A tyrosine on one of the target's helices marks our site, with isoleucines close by, acidic residues on a loop to one side and lysines to the other. The target is ribosomal-protein-alanine N-acetyltransferase from Lachnospira, or possibly one domain of it, and the binder is a 93-residue minibinder. Every structure and binding outcome here is a computational prediction, and none comes from an assay.

Target sequence: MQLEYSIDNYILKVLDEGHADIVLDFYKRNKESFNPYETAKPENFYSTEYIALMLNAEYNAIIKGKYVRFYLFEKDKPDYVVATFSFSNIILGYTKSCNIGYKVDIAYQNRGIATKFIPICVDLVIADKNIHRFNSYVLTTNYPSLKVMEKLNWIDEGIAHKYAYLDHDWRDHKHFVYINN

Starting binder: NEVERFLEEMMEAIESLKEALLSGEMSREEVRDGLNFLFEMTIRKIERVYKRKNGSSNSKVSSEIRKQLDFYRDKAFENILKQVFQAKKEKKQ

Here is the predicted structure of the unmutated complex.
């Protein structure tokens, strides 16, 4: 797996703790857009120190083949994160499976970023790890993400009941799957 | 200094990969891929330090140092395999 991939006027990058400030800026800009659909963040999340620790933990998981995370940039804006795409819970045994997550910057939402780059990132992970089954779990009220999964024609496997804790309760998620045959 | 810290972290990660191979948590191929990634990331961190100290013109690790790092990566992989083989041999006895 390479550290950078050039695609049209964009670059996908794997980052490290030295990029904590630009990643912090991404989460700060998008706090109100992201947080309704995610579990509560710790009080110190929006600090360089926390983001550096998070990036270091992800870095160590990537080394062990347990994780992948790409950050998307426009080529002429190398300090502005446009989106991020993650692959977690990577199992290389009998299932050859993982979970996908993604986030798109508020200024780039509804511009086809997710529908363009999810397939590209999936193909990169297939080439690197030969993953067979990609899982996406989408909060049932996250209508933009539900639409992305439908546009990509991922298989609807139904409801993951009470899948994650957010907004003071265990919330249902839709389970979507991409199968690499 | 920062470069020394990055090299120490790399050495700790190499040991972690050895333990993962010994425990069966990772395959030989997964360890090789992890070492390749680890060395490339460590080089990038070192070059970022050089860029801050020297500016863009002397920010790269030389081709000679790069060759030495590639050799040490390959040697580290060989040593992991030898140490894991020996450890498994001793457990059978």
């Amino acid at each position: 797996m390479q550290l950078e991939y050039s695609i049209d006027n964009y670059i996908l990058k794997v980052l490290d703790e030295g990029h904590a400030d630009i990643v912090l800026d991404f989460y700060k800009r998008n706090k109100e857009s992201f947080n309704p659909y995610e579990t509560a963040k710790p009080e110190n999340f929006y600090s360089t120190e926390y983001i550096a620790l998070m990036l270091n933990a992800e870095y160590n998981a990537i080394i062990k083949g347990k994780y992948v995370r790409f950050y998307l940039f426009e080529k002429d804006k190398p300090d502005y994160v446009v989106a991020t795409f993650s692959f977690s819970n990577i199992i290389l045994g009998y299932t050859k499976s993982c979970n996908i997550g993604y986030k798109v910057d508020i200024a780039y939402q509804n511009r086809g970023i997710a529908t363009k780059f999810i397939p590209i990132c999936v193909d990169l992970v297939i080439a690197d790890k030969n993953i067979h089954r990609f899982n996406s779990y989408v909060l049932t009220t996250n209508y933009p993400s539900l639409k992305v999964m439908e546009k990509l024609n991922w298989i609807d496997e139904g409801i993951a009941h009470k899948y994650a804790y957010l907004d003071h309760d265990w919330r249902d998620h839709k389970h979507f799957v991409y199968i690499n045959n | 200094n920062e470069v020394e810290r990055f090299l120490e972290e790399m050495m700790e990660a190499i040991e972690s990969l050895k333990e993962a191979l010994l425990s069966g948590e990772m395959s030989r191929e997964e360890v090789r891929d992890g070492l390749n990634f680890l060395f490339e990331m460590t080089i990038r961190k070192i070059e970022r330090v050089y860029k801050r100290k020297n500016g863009s013109s002397n920010s790269k690790v030389s081709s000679e140092i790069r060759k030495q790092l590639d050799f040490y990566r390959d040697k580290a992989f060989e040593n992991i395999l030898k140490q894991v083989f020996q450890a498994k041999k001793e457990k059978k006895q």

That tyrosine is Tyr59. The binder's second helix lies across it and the target's Leu3, Val14, Ile62 and Ile63, while the first helix and the connecting loop reach the target's Ile63 and Lys64. Each candidate is made from, and compared with, the best design so far, which we call the reference.

## Glu9 and Lys45

How would you characterise the effect of Glu9Asp/Lys45Leu? Predicted binding is greatly impaired.

Lys45, on the second helix, lies against the target's Asp16 and Tyr59 and forms a salt bridge with its Glu17. Leucine has no charge to offer and only grazes Tyr59. The pose shifts: Asp9, on the first helix, pairs with target Lys64, but binder Leu17, Met26 and Glu30 lose their contacts. The new salt bridge apparently cannot repay these losses, and we keep the starting design.

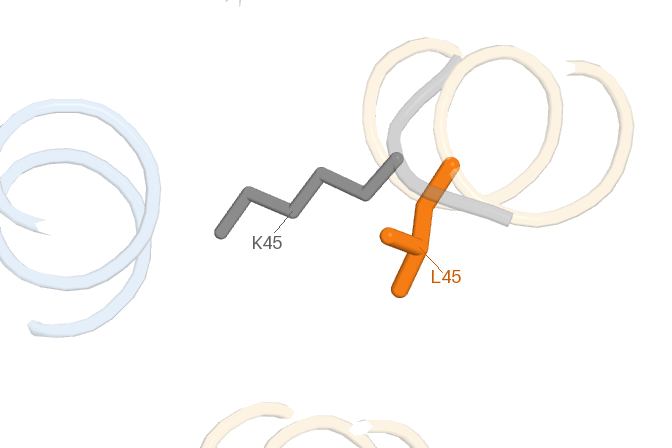
Lys45Leu, with the old binder laid onto the new pose, the old side chain gray and the new one orange; target residues, blue in these close-ups, are too distant to be drawn here. These views use one predicted model apiece and draw its polar contacts as dashes; some don't hold up in repeat predictions, and the text doesn't count them.

## Asp33 and Met41

Does Asp33Lys/Met41Phe improve on the reference? Yes, modelled binding improves.

Both sit on the second helix. Asp33 has no steady partner, whereas the longer lysine donates a hydrogen bond to the backbone of target Asp128. Phe41 keeps methionine's contacts with the target's Leu3, Asp16 and Tyr59 and adds Val14, Ile62 and Ile63, partly taking over from binder Phe37. A broad ring plausibly fills this hydrophobic patch better, though we cannot divide the credit. Both mutations carry forward.

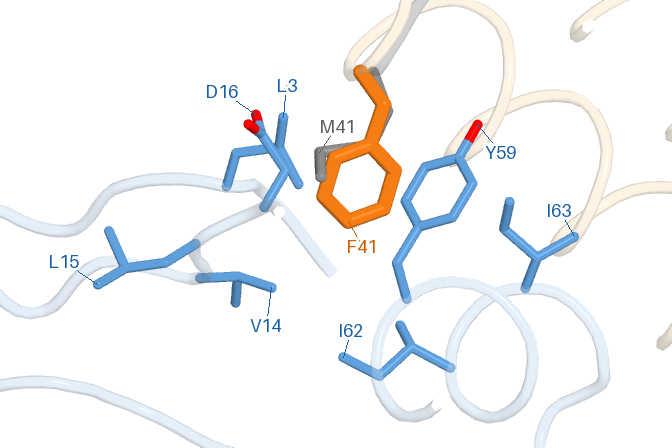
Met41Phe among the target's Leu3, Val14, Asp16, Tyr59, Ile62 and Ile63.

## Phe37 and Lys45

Is Phe37Met/Lys45Pro a tighter or a looser binder? Far looser, by prediction.

In the reference, Phe37 covers the target's Met1, Leu3 and Ile62, and Lys45 pairs with its Glu17. This candidate yields no reliable pose, so we have no new contacts to read. Proline removes the charge and tends to disrupt a helix, making it a reasonable suspect, but methionine may also contribute. The reference stands.

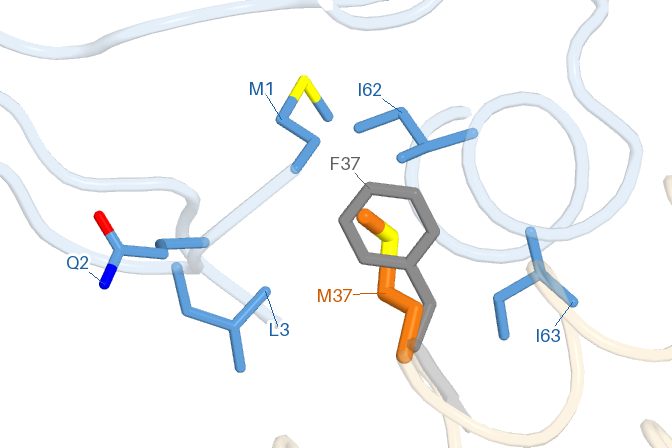
Phe37Met beside the target's Met1, Leu3, Ile62 and Ile63.

## Glu25 and Lys45

What does Glu25Asp/Lys45Tyr do to binding? It is predicted to impair it severely.

Glu25, in the binder's loop, forms salt bridges with the target's Lys64 and Lys66. Aspartate keeps the charge but is shorter, and holds neither. Tyr45 likewise finds no lasting partner, giving up the target's Asp16 and Glu17. Losing charge pairs at both ends of the site probably explains the decline, and we keep neither mutation.

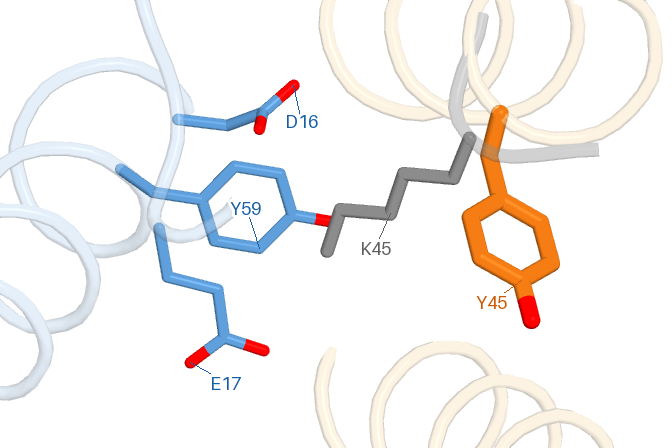
Lys45Tyr with the target's Asp16, Glu17 and Tyr59.

## Glu9 and Met26

Compared with the reference, does Glu9Leu/Met26Ala bind better? No, computed binding declines.

Glu9 sits near the like charge of target Glu17, and leucine trades that for contact with target Ile63. In the loop, however, alanine loses Met26's hold on target Lys64. The pose shifts, and although binder Glu25 and Phe37 find new partners, binder Ser16, Leu17 and Glu30 lose theirs. Met26 may help seat the binder, so far as we can tell from a paired change. The reference stays.

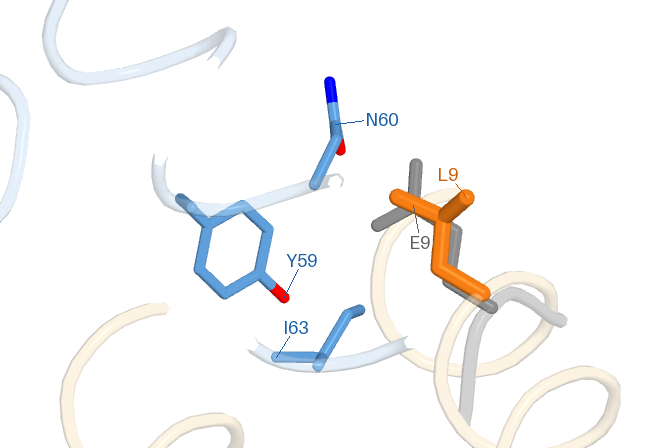
Glu9Leu near the target's Tyr59, Asn60 and Ile63, with the old binder laid onto the new pose.

## Arg48

Should we expect Arg48Tyr to be tighter or looser? Much looser, in the prediction.

Arg48, farther along the second helix, forms a salt bridge with target Asp16. Tyrosine instead leans against target His19 and hydrogen bonds to it. Because this mutation comes alone, the loss belongs to this position. We can infer that a neutral ring is a poor substitute for a positive charge beside the acidic loop, and we retain arginine.

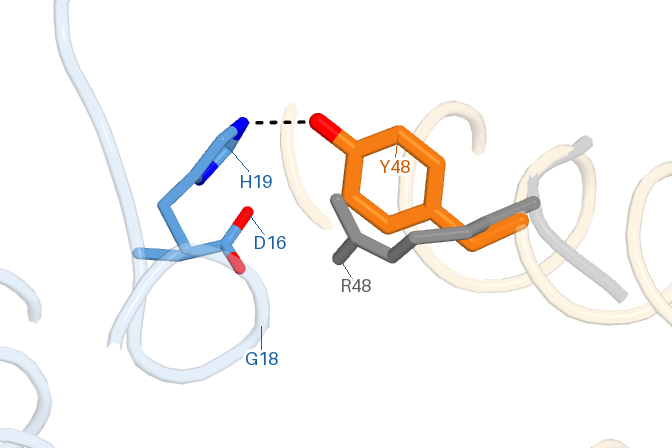
Arg48Tyr with the target's Asp16, Gly18 and His19.

## Phe41 and Arg44

How does Phe41Trp/Arg44Ile fare? Modelled binding is badly impaired.

Phe41 occupies the hydrophobic centre, while Arg44, a helical turn away, pairs with target Asp16 and hydrogen bonds to the backbone of target Val14. The candidate has no dependable pose to inspect. Tryptophan may be too bulky, and isoleucine can make neither of arginine's polar interactions, so either could be responsible. Both are discarded.

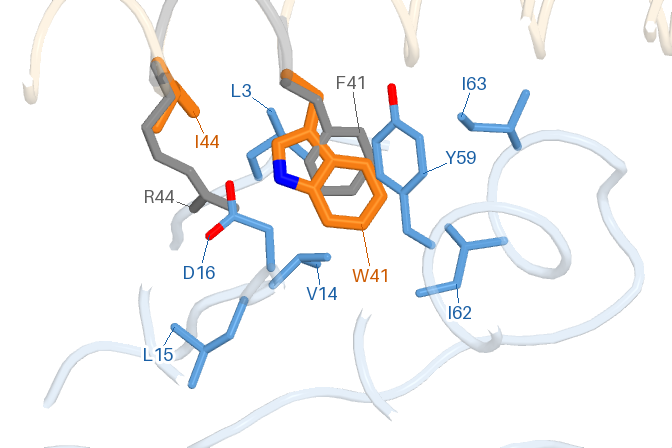
Phe41Trp/Arg44Ile with the target's Leu3, Val14, Asp16, Tyr59, Ile62 and Ile63.

## Ser16

Does Ser16Glu improve binding? No, it is predicted to be on a par with the reference.

Binder Ser16, on the first helix, hydrogen bonds to target Lys64. You might expect glutamate to make a salt bridge there, but it merely brushes the lysine. Binder Glu9 also loses its close approach to target Glu17. Either the changes offset each other or the serine's bond matters little. We stay with serine.

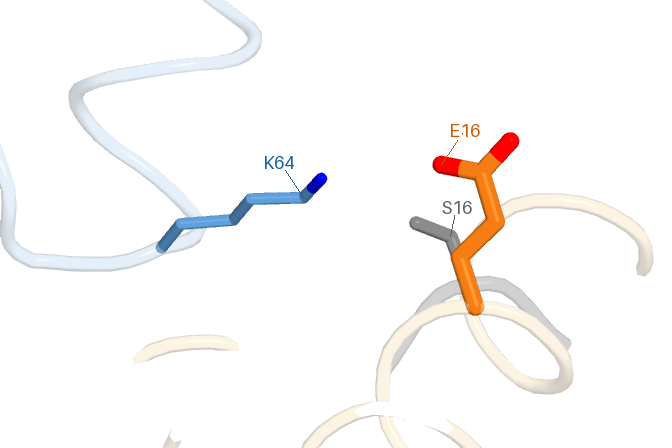
Ser16Glu beside target Lys64.

## Glu9 and Glu25

Is Glu9Arg/Glu25Lys tighter or looser? Neither; its computed affinity about matches the reference.

Arg9 turns a repulsion with target Glu17 into a salt bridge and adds a hydrogen bond to target Asn56. Lys25, meanwhile, forfeits the salt bridges to the target's Lys64 and Lys66. One charge reversal plausibly pays for the other, though neither is tested alone. The reference is unchanged.

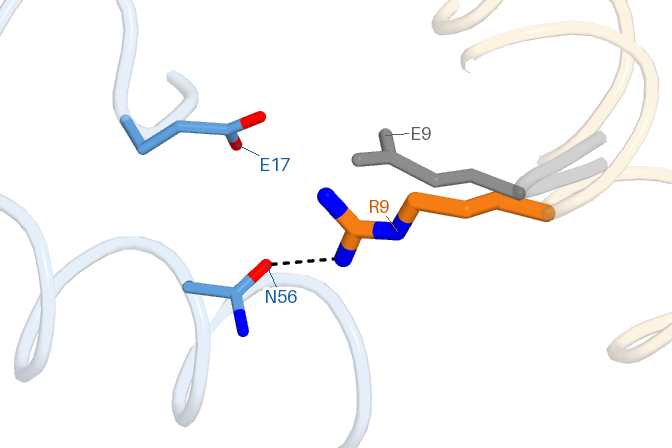
Glu9Arg with the target's Glu17 and Asn56.

## Ala13

What is the outcome of Ala13Phe? Predicted binding improves.

Ala13, on the first helix, makes no consistent contact with the target. Phenylalanine reaches across to the target's Tyr59, Asn60, Ile63 and Lys64, and binder Lys45 regains contact with Tyr59. This single mutation earns the credit, most likely by covering nonpolar surface that alanine leaves open. It becomes part of the reference.

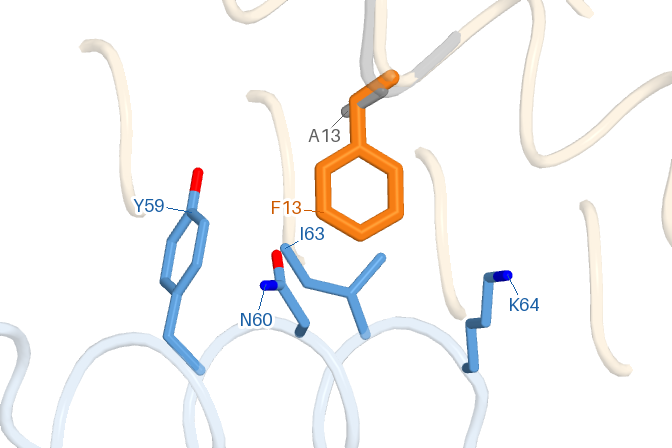
Ala13Phe against the target's Tyr59, Asn60, Ile63 and Lys64.

## Phe13 and Lys45

Does Phe13Gly/Lys45Met do better than this reference? No, binding is expected to decline.

Glycine removes the ring, leaving only faint contact with the target's Ile63 and Lys64, and it favors helices poorly. Met45 still lies against the target's Asp16, Glu17 and Tyr59 but cannot form a salt bridge. The pose shifts, bringing binder Arg5 to target Glu17 while binder Ser16, Leu17 and Met26 let go. Both mutations probably cost something, and neither is kept.

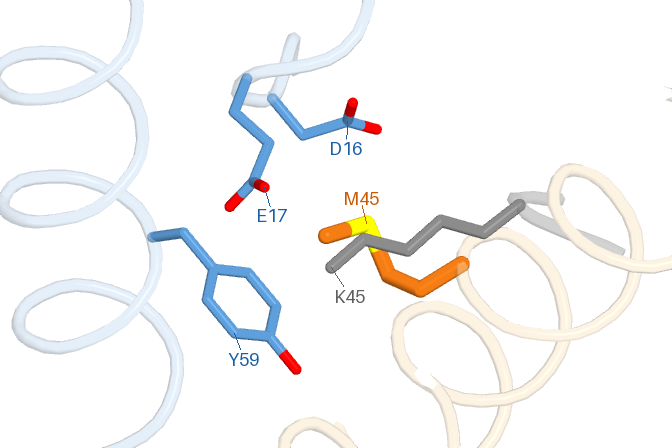
Lys45Met with the target's Asp16, Glu17 and Tyr59.

## Val3 and Phe37

Would Val3Ile/Phe37Leu bind more tightly or more loosely? More tightly, according to the prediction.

Binder position 3, early in the first helix, has no steady target contact with either side chain. Phe37 now touches the target's Met1 and Leu3, whereas leucine meets Met1, Ile62 and Ile63. The smaller side chain may fit better beside binder Phe41, although an indirect effect of Ile3 remains possible. We carry both forward.

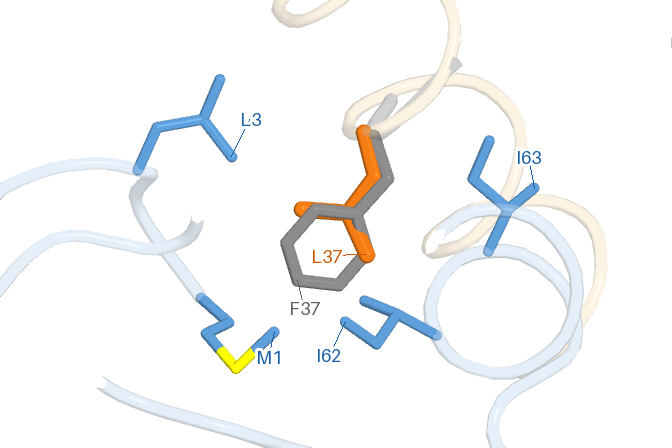
Phe37Leu among the target's Met1, Leu3, Ile62 and Ile63.

## Lys33 and Lys45

How would you describe the effect of Lys33Leu/Lys45Glu? Computed binding is heavily impaired.

Leu33 cannot donate lysine's hydrogen bond and scarcely reaches target Asp128. Glu45 loses steady contact with the target's Asp16, Glu17 and Tyr59, as we might expect of a negative charge facing an acidic loop. Binder Leu17 also leaves target Ile63. Repulsion is a likely cause, but the lost hydrogen bond may share the blame. Both lysines stay.

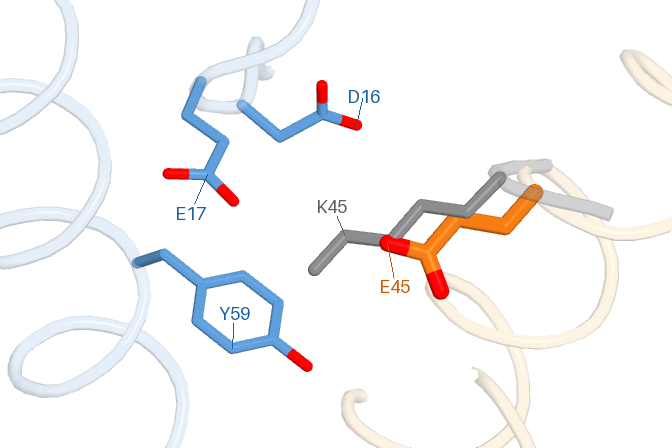
Lys45Glu with the target's Asp16, Glu17 and Tyr59.

## Glu30

Is binding any better with Glu30Met? No, modelled binding is about level.

Glu30, near the start of the second helix, rests against target Leu92, and methionine does the same. The contact seems to need only the carbon chain that both provide, so the extra hydrophobicity brings no clear gain. Glutamate remains.

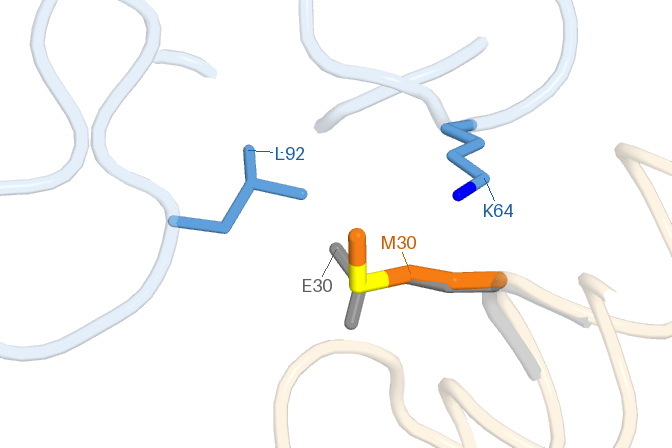
Glu30Met near the target's Lys64 and Leu92.

## Leu38 and Arg44

Is Leu38Trp/Arg44Met tighter or looser than the reference? It is predicted to be looser.

On the second helix, Trp38 exchanges leucine's contact with target Ile63 for a hydrogen bond to target Tyr59. Met44 touches the target's Asp16 and His19 but loses the salt bridge and the backbone hydrogen bond. Binder Phe13 also pulls away from the target's Tyr59 and Asn60, and binder Leu17 from Ile63, perhaps crowded by tryptophan. We keep neither mutation.

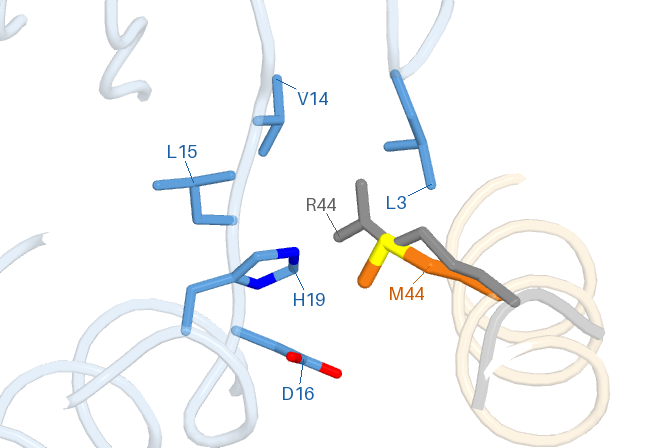
Arg44Met with the target's Leu3, Val14, Asp16 and His19.

## What the target asks of a binder

The best design overall carries Val3Ile/Ala13Phe/Asp33Lys/Phe37Leu/Met41Phe. It is predicted to bind far better than the start, with a confidently modelled interface.

Final binder: NEIERFLEEMMEFIESLKEALLSGEMSREEVRKGLNLLFEFTIRKIERVYKRKNGSSNSKVSSEIRKQLDFYRDKAFENILKQVFQAKKEKKQ

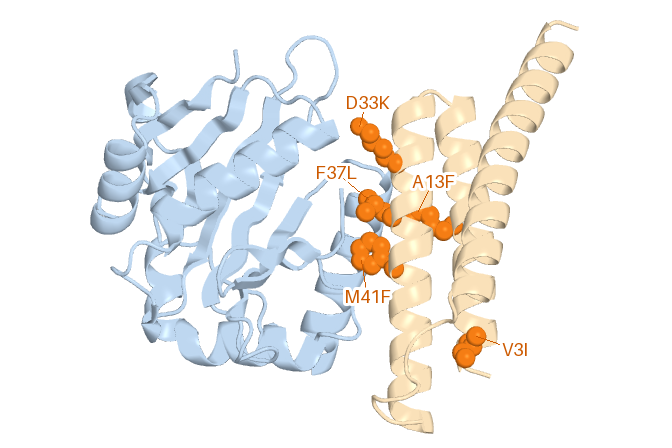
The final complex, with the target pale blue, the binder pale orange and the side chains that differ from the start as orange spheres.

The predictions favor a hydrophobic centre over the target's Tyr59 and Ile63: phenylalanines at binder positions 13 and 41, supported by leucines at 17, 37 and 38. Of these, only Phe13 shows its benefit in isolation. Around that centre, binder Glu25 and Met26 meet the target's lysines, and binder Lys33 reaches the backbone of its Asp128. Binder positions 16 and 30 tolerate the substitutions tried.

The predictions also favor positive side chains at binder positions 44, 45 and 48, facing the target's Asp16 and Glu17. Every candidate that gives up one of these charges fares worse, though only Arg48 is tested alone. The changes to avoid are neutral or acidic residues at those positions and, more tentatively, tryptophan at 38 or 41, proline or glycine within the helices, and trimming Met26.